Q: The target is an ATP-binding membrane protein from Streptococcus suis: MIIWLNGPFGVGKTTLANILHKRIENSYLYDPELLGDFLQHQLPQTVCPEDFQDYSVWRQSTYKIVFNLATKTDKIIIIPMTIYKKEYYQEIIQQLMQDKIPLEHYILLADKTTQPFWNV

The starting binder is an antibody Fv: VH: EVQLVESGAEVKKPGSSVKVSCKASGDTFSASTFSWVRQAPGQGLEWMGGIAPRYDIANYAQKFQGRVTITADESTSTAYMELSSLRSEDTAVYYCARAAAVVDSDRLILAGIDVWGQGTTVTVSS VL: QSALTQPASVSGSLGQSVTISCTGSSSDVVRFVFVSWYQQHPGKAPNLMIYDTNRASGVSNRFSGSKSGNTASLTISGLQAEDEADYYCSSSGSVNTRVFGGGTKLTVL

Co-folded model of the target and the binder:
């Protein structure tokens, strides 16, 4: 099973992911931004775009890694990651659902009535 | 501040369909999720389904699967719920509602439904 | 068909405390982690009171939420006449699935 935490940068996705990981036994926290950071540092900008989400290799690799975590373990996979385009959602999250992997997709939104000390 | 304004009350015959609209004010429509919740007279709250407009993802409670269609129009900031094959048991107030996730001092929130429309009364009479 | 079980009614006297329970299935690990509470007065839309264990903005500190195992609780201290309402628990935060408890009618004596 996958828990995907989506939403704007700085909305508290990583904080919520860590809380879920502590509260849910047999869970695993996967951070797709680490792969993105690796690709950006290792590759020239003529190959890897400034936003690694725009890089098809990052999207395909993220899908494959998450698919393997969900199918080769019995863990609940927690993924704090902004996916901001419908196309990118289709390539990763929707594709996992089409593969019949149980997935819960949460979209976090900061309310303007709360203090914004998690702003970008 | 987000406000949700629903379409007006409707009187319908059994076997017909109803489509309720929910217009959101504010700039967060595409980043938000919206639910439809109904309440029959003297009864509890019943979740019908929800939508994530940015991704065009709709999910339905099993009870309503096949009779309910939830859509969203990002250009007008409007969510829609259509219920078909109406029966007298579908007489209820139909609420649209926004779900928010709020991060506070503990950094633990999936906030519930924080903004509710005024409700749309649908009466199904023979 | 609620997966969240609430008592149909509870009562308490002015100035006292009441607790409303909400019990979920142990197999709904993710859904029961995020429980919220709503107050509804007659003829009005529901109002969010508690999300997880935190009070919503503008909610009196007489309202508190707690959770242990598969049971969440709403406690209302210092009961006042305006607290007489229907109260619902719900799992929250996802478009994938959502469920409400059957509701609890609070009577203030």
């Amino acid at each position: 099973m996958i828990i995907w935490l989506n939403g704007p940068f700085g909305v508290g996705k990583t904080t919520l992911a860590n809380i879920l990981h502590k509260r849910i036994e047999n869970s695993y926290l996967y951070d797709p931004e680490l792969l993105g950071d690796f690709l950006q540092h290792q590759l020239p900008q003529t190959v890897c775009p400034e936003d690694f989400q725009d890089y098809s290799v990052w999207r395909q690799s993220t899908y494959k890694i998450v698919f393997n975590l969900a199918t080769k373990t019995d863990k609940i996979i927690i993924i704090p990651m902004t996916i901001y385009k419908k196309e990118y959602y289709q390539e990763i999250i929707q594709q996992l659902m089409q593969d019949k992997i149980p997935l819960e997709h949460y979209i976090l939104l900061a309310d303007k009535t709360t203090q914004p000390f998690w702003n970008v | 501040e987000v406000q949700l304004v629903e379409s007006g009350a409707e009187v319908k015959k059994p076997g017909s369909s109803v489509k309720v609209s929910c217009k959101a004010s504010g700039d967060t429509f595409s980043a938000s999720t919206f639910s439809w919740v109904r309440q029959a007279p003297g009864q509890g709250l019943e979740w019908m389904g929800g939508i994530a407009p940015r991704y065009d993802i709709a999910n339905y409670a099993q009870k309503f699967q096949g009779r309910v269609t939830i859509t969203a129009d990002e250009s007008t900031s409007t969510a829609y719920m259509e219920l078909s094959s109406l029966r007298s048991e579908d007489t209820a107030v139909y609420y649209c509602a926004r779900a928010a996730a709020v991060v506070d001092s503990d950094r633990l929130i999936l906030a519930g439904i924080d903004v509710w429309g005024q409700g749309t009364t649908v009466t199904v009479s023979s | 068909q609620s997966a969240l079980t609430q008592p149909a009614s509870v009562s308490g006297s002015l100035g006292q405390s009441v607790t409303i329970s909400c019990t979920g299935s142990s197999s709904d690990v993710v859904r029961f982690v995020f429980v919220s509470w709503y107050q509804q007065h007659p003829g009005k839309a529901p109002n969010l009171m508690i999300y997880d264990t935190n009070r919503a903005s503008g909610v009196s500190n007489r309202f508190s939420g707690s959770k242990s195992g598969n049971t969440a609780s709403l406690t209302i201290s210092g009961l006042q006449a305006e607290d007489e309402a229907d109260y619902y628990c719900s799992s929250s935060g996802s478009v994938n699935t959502r469920v409400f408890g059957g509701g609890t009618k609070l009577t203030v004596l």

Where do they meet?

A: The heavy chain (HC) covers target Tyr89 and the stretch from Ile107 to Leu109, while the light chain (LC) lies against target Leu16, Leu20 and Ile24. Binder residues carry HC or LC, and numbering is sequential along each chain. The structures are modeled, so every effect on binding is a prediction rather than a measurement.

Q: What comes of the first trial, HC Ile57 to Leu with HC Arg107 to Tyr?

A: The isoleucine, in CDR-H2, rests on target Tyr89, and the arginine, in CDR-H3, grazes target Thr15 and Ile19. Predicted binding is weaker, so the start remains the running best. No reliable pose emerges, and neither swap can be blamed alone.

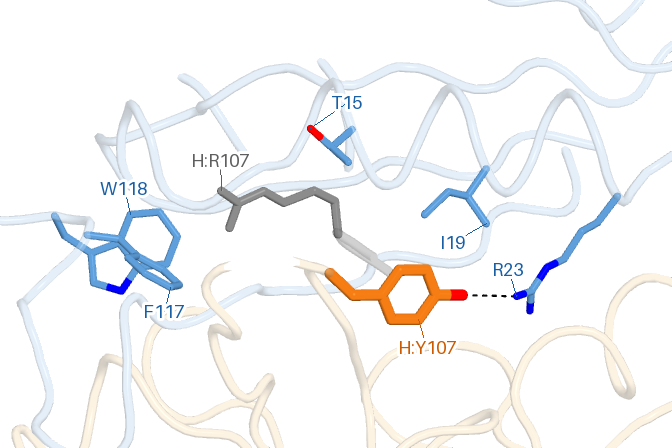
HC Arg107 to Tyr near target Thr15 and Ile19, with the old side chain gray, the new one orange and target residues blue. Only one of the repeated predictions is pictured each time, with dashes for its possible hydrogen bonds; the text counts only contacts that most of the models share.

Q: How about HC Leu108 to Gln with LC Asn96 to Gly?

A: The CDR-H3 leucine lies against target Ile19 and Arg23, while the CDR-L3 asparagine brushes target Leu103. Predicted binding is about the same, and neither swap is kept. Glutamine finds no lasting partner, but the pose shifts and HC Ile109 meets target Leu16 and Ile19, perhaps compensating.

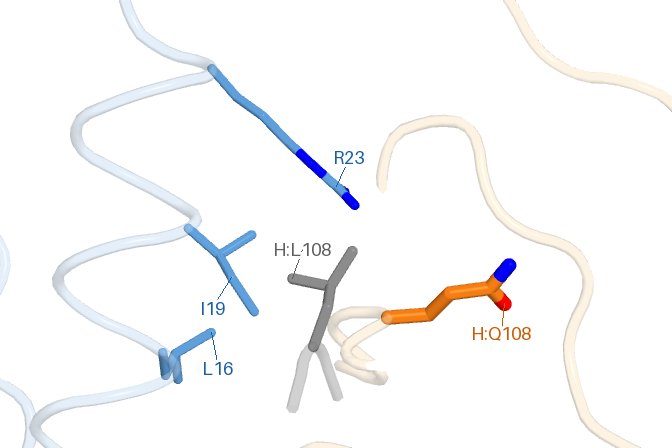
HC Leu108 to Gln beside target Leu16, Ile19 and Arg23.

Q: And HC Ala52 to Ile?

A: This CDR-H2 alanine only just reaches target Ile107. Predicted binding is much stronger, making this the running best. Isoleucine nestles against target Tyr89 and Ile107, probably filling hydrophobic space that a methyl group leaves empty. The pose also adjusts, bringing HC Tyr55 and HC Ile57 against target Lys86.

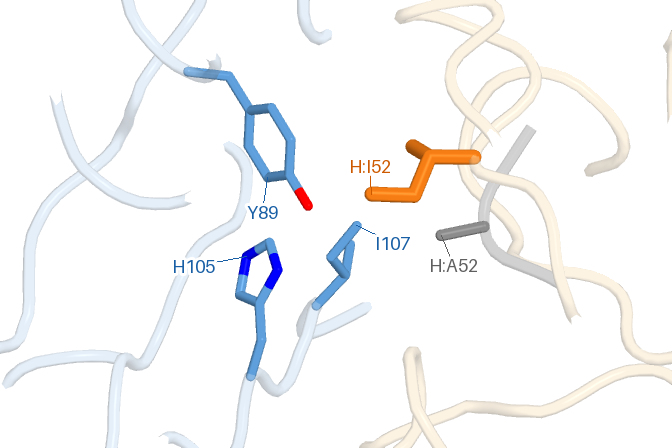
HC Ala52 to Ile among target Tyr89, His105 and Ile107.

Q: With HC Ile52 in place, what about HC Arg54 to Trp plus LC Gly93 to Ile?

A: The CDR-H2 arginine now leans on target Trp118, and the CDR-L3 glycine has no stable contact. The pair makes predicted binding much weaker. Tryptophan reaches target Asn6, Gly7, Thr82 and Ile107, but the pose moves and CDR-H3 loses contacts with target Leu108 and Asp111. Added bulk at either position could be responsible.

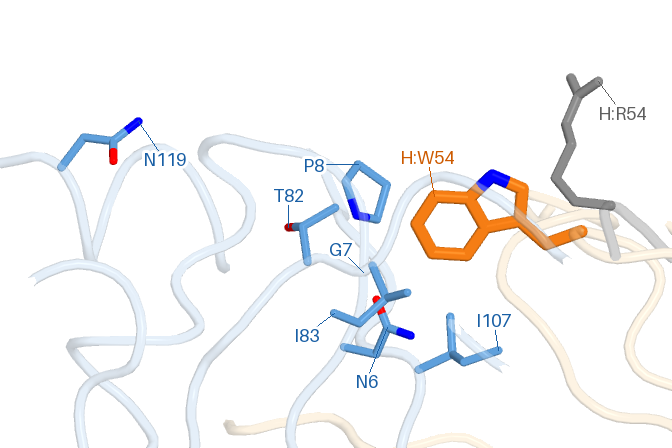
HC Arg54 to Trp with target Asn6, Gly7, Thr82 and Ile107.

Q: What does HC Arg98 to Tyr do?

A: This arginine, at the base of CDR-H3, skims target Leu109. Predicted binding is far weaker, with no dependable pose. So slight a contact does not explain the loss; the arginine may support the loop's shape.

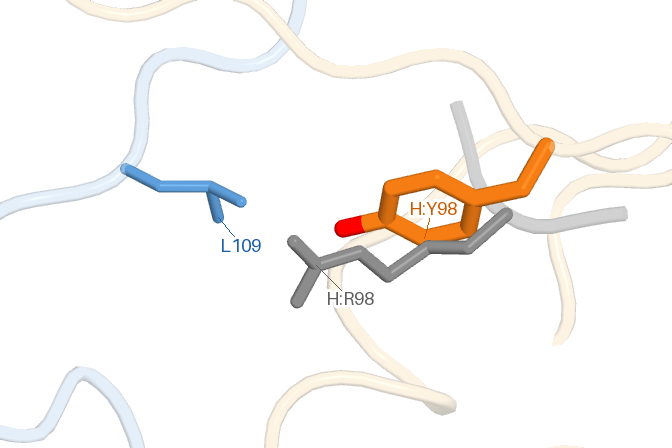
HC Arg98 to Tyr near target Leu109.

Q: What about LC Gly93 to Leu with LC Val95 to Leu?

A: Neither CDR-L3 residue holds a steady target contact. Much weaker predicted binding follows, and the binder cannot be placed confidently. Both trials that enlarge LC Gly93 fare badly, suggesting that the loop needs a small or flexible residue there, though neither isolates that swap.

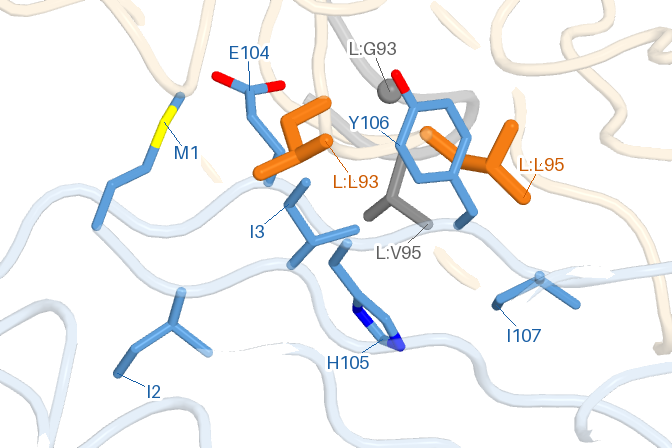
LC Gly93 to Leu and LC Val95 to Leu, laid onto the earlier design's pose, near target Glu104, His105 and Tyr106.

Q: And LC Asn96 to Phe?

A: In the running best, this asparagine hydrogen-bonds to the backbone of target His105. Predicted binding becomes much weaker, and the pose is uncertain. Phenylalanine cannot make that side-chain bond. Since glycine is tolerated in the earlier paired trial, the ring's bulk may also matter.

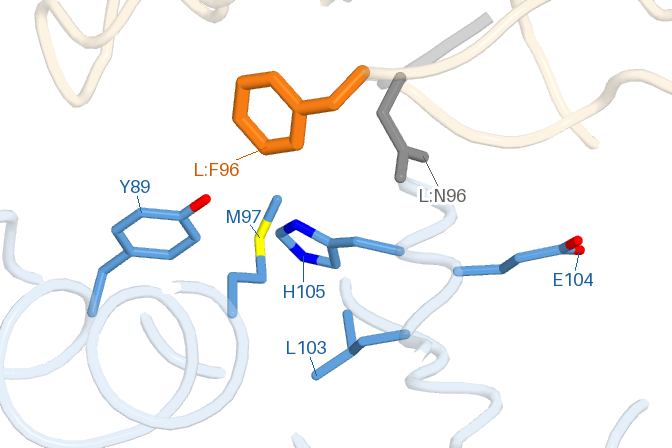
LC Asn96 to Phe beside target Met97, Leu103 and His105.

Q: How does HC Asp56 to Trp fare?

A: The CDR-H2 aspartate makes glancing contact with target Lys86. With tryptophan, predicted binding is far weaker, and no trustworthy pose results. The swap may remove a helpful charge near the lysine or crowd the loop.

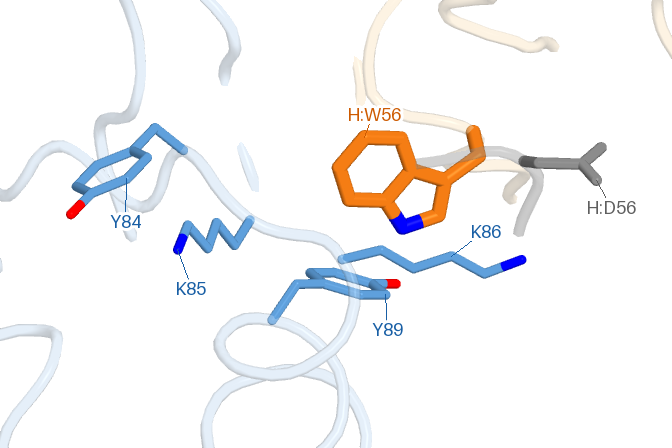
HC Asp56 to Trp near target Lys85, Lys86 and Tyr89.

Q: What about HC Arg54 to Ile with HC Asp106 to Asn?

A: The arginine rests on target Trp118, while the CDR-H3 aspartate has no regular partner. Predicted binding is essentially unchanged, so the running best stands. Isoleucine also touches target Trp118, suggesting that this contact needs no positive charge.

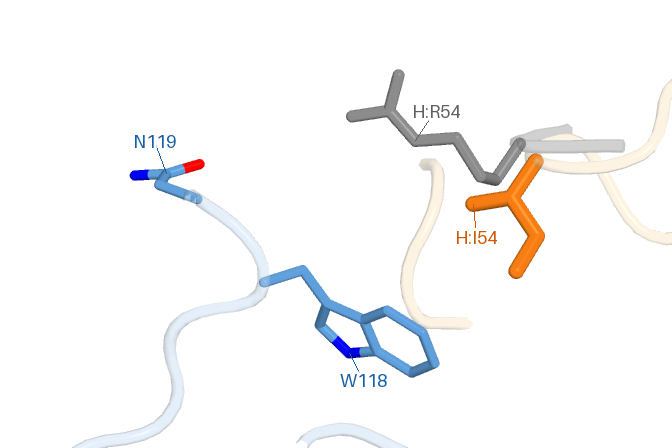
HC Arg54 to Ile beside target Trp118 and Asn119.

Q: And HC Ser32 to Lys?

A: This CDR-H1 serine lightly touches target Leu109. Predicted binding comes out much weaker. There is no reliable pose to inspect, but a long, charged side chain may fit poorly beside that leucine.

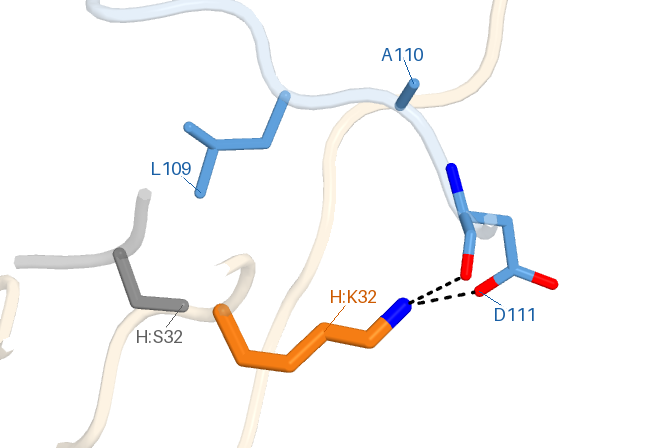
HC Ser32 to Lys near target Leu109, Ala110 and Asp111.

Q: What happens with HC Tyr55 to Gly plus HC Val103 to Pro?

A: The CDR-H2 tyrosine hydrogen-bonds to target Asn6 and the Ile83 backbone, and sits against target Ile83, Lys85, Lys86 and Tyr89. The CDR-H3 valine touches target Leu16 and Leu108. Predicted binding is far weaker, without a convincing pose. Glycine removes the ring and hydroxyl, while proline restricts the backbone, so either could do the damage.

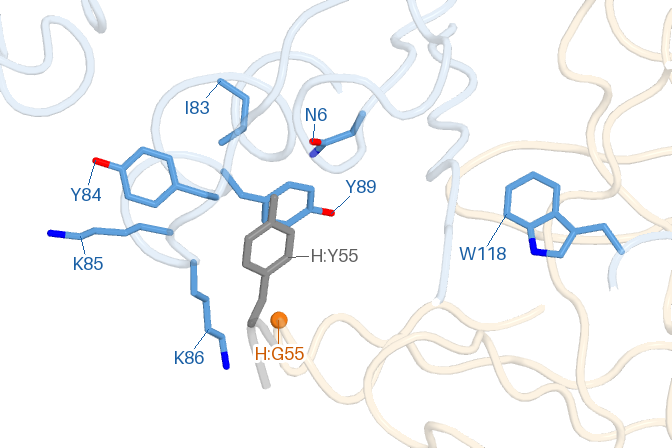
HC Tyr55 to Gly among target Asn6, Ile83, Lys86 and Tyr89.

Q: How about HC Arg54 to Asp?

A: The arginine's partner is again target Trp118. This swap leaves predicted binding much weaker. Aspartate holds no steady contact, the pose shifts, and HC Val102 and HC Val103 lose packing. A short, charged group probably cannot cover the target's ring as arginine or isoleucine can.

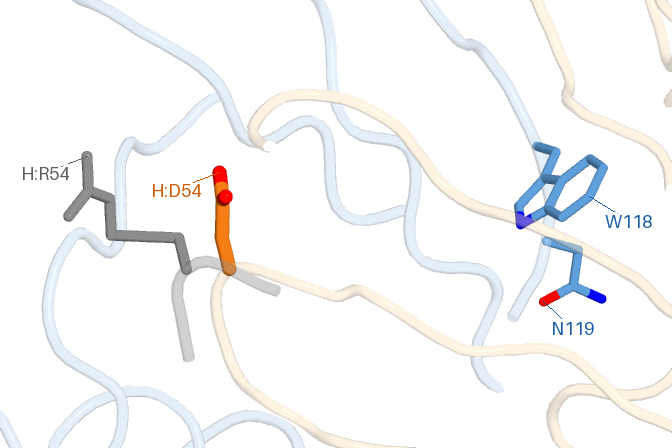
HC Arg54 to Asp near target Trp118 and Asn119.

Q: And HC Leu108 to Val?

A: In the running best, this leucine contacts target Leu16. Predicted binding is weaker. Valine touches target Leu16 and Ile19, while HC Val102 loses target Asp111. The local contacts do not explain the result, especially as glutamine is tolerated in an earlier pair.

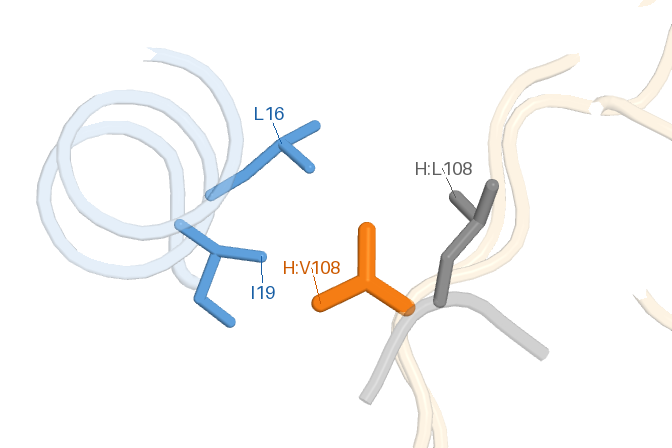
HC Leu108 to Val beside target Leu16 and Ile19.

Q: What about HC Arg54 to Ile with LC Ser94 to Gly?

A: The arginine lies on target Trp118, and the CDR-L3 serine has no persistent contact. Predicted binding is stronger, and both swaps join the running best. Isoleucine keeps the Trp118 contact, glycine forms a backbone-to-backbone hydrogen bond with target Leu103, and LC Val30 gains target Met1 and Ile76. Glycine may let the loop settle closer. That fits the neutral result of the other pair containing HC Ile54, but neither swap is tested alone.

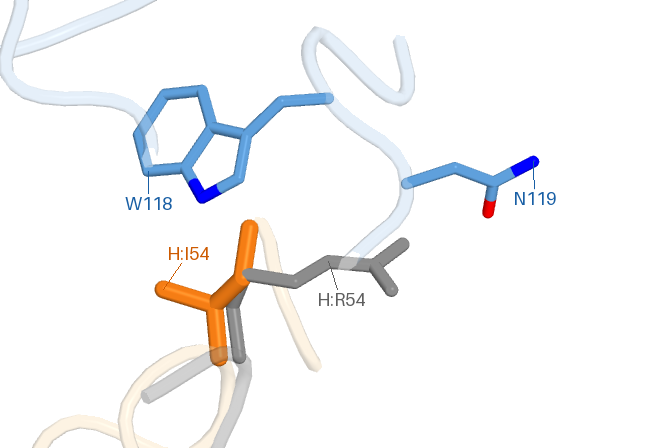
HC Arg54 to Ile with target Trp118 and Asn119.

Q: What does HC Ala100 to Tyr do?

A: This CDR-H3 alanine sits against target Leu109. Predicted binding turns weaker, so alanine stays. Tyrosine keeps that contact, but the pose shifts, parting HC Ile52 from target Tyr89 and HC Val102 from target Leu109. The ring is probably too large for the space.

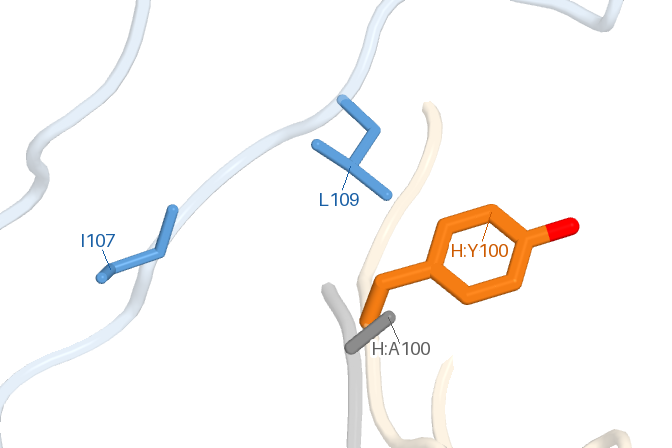
HC Ala100 to Tyr near target Ile107 and Leu109.

Q: Which design is best overall?

A: The one carrying HC Ala52 to Ile, HC Arg54 to Ile and LC Ser94 to Gly: VH: EVQLVESGAEVKKPGSSVKVSCKASGDTFSASTFSWVRQAPGQGLEWMGGIIPIYDIANYAQKFQGRVTITADESTSTAYMELSSLRSEDTAVYYCARAAAVVDSDRLILAGIDVWGQGTTVTVSS VL: QSALTQPASVSGSLGQSVTISCTGSSSDVVRFVFVSWYQQHPGKAPNLMIYDTNRASGVSNRFSGSKSGNTASLTISGLQAEDEADYYCSSSGGVNTRVFGGGTKLTVL

Its predicted binding is much stronger than the start's, with moderate confidence in the modeled interface.

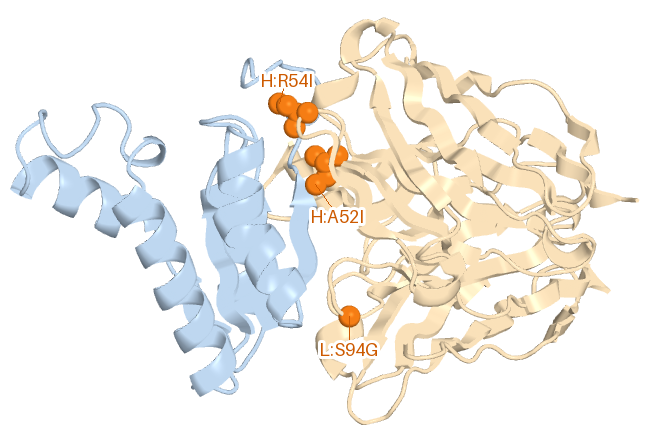
The whole final complex, target pale blue and binder pale orange, with side chains that differ from the start as orange spheres.

Q: What does this target want from a binder?

A: The predictions favor a hydrophobic CDR-H2, most clearly HC Ile52 against target Tyr89. Beside it, HC Ile54 covers target Trp118, HC Ile57 adds packing, and HC Tyr55 supplies an aromatic ring and hydrogen bonds. LC Phe34 covers target Ile3, Leu20 and Tyr106.

They also favor small residues where the backbones meet: HC Ala101 bonds to target Ile107 and Leu109, and LC Gly94 to target Leu103, with polar LC Asn96 reaching the His105 backbone.

They disfavor aspartate at HC 54, lysine at HC 32, valine at HC 108, tyrosine in place of HC Arg98, and large rings at HC 56, HC 100 or LC 96. Paired swaps also caution against enlarging LC Gly93 or stripping away HC Tyr55.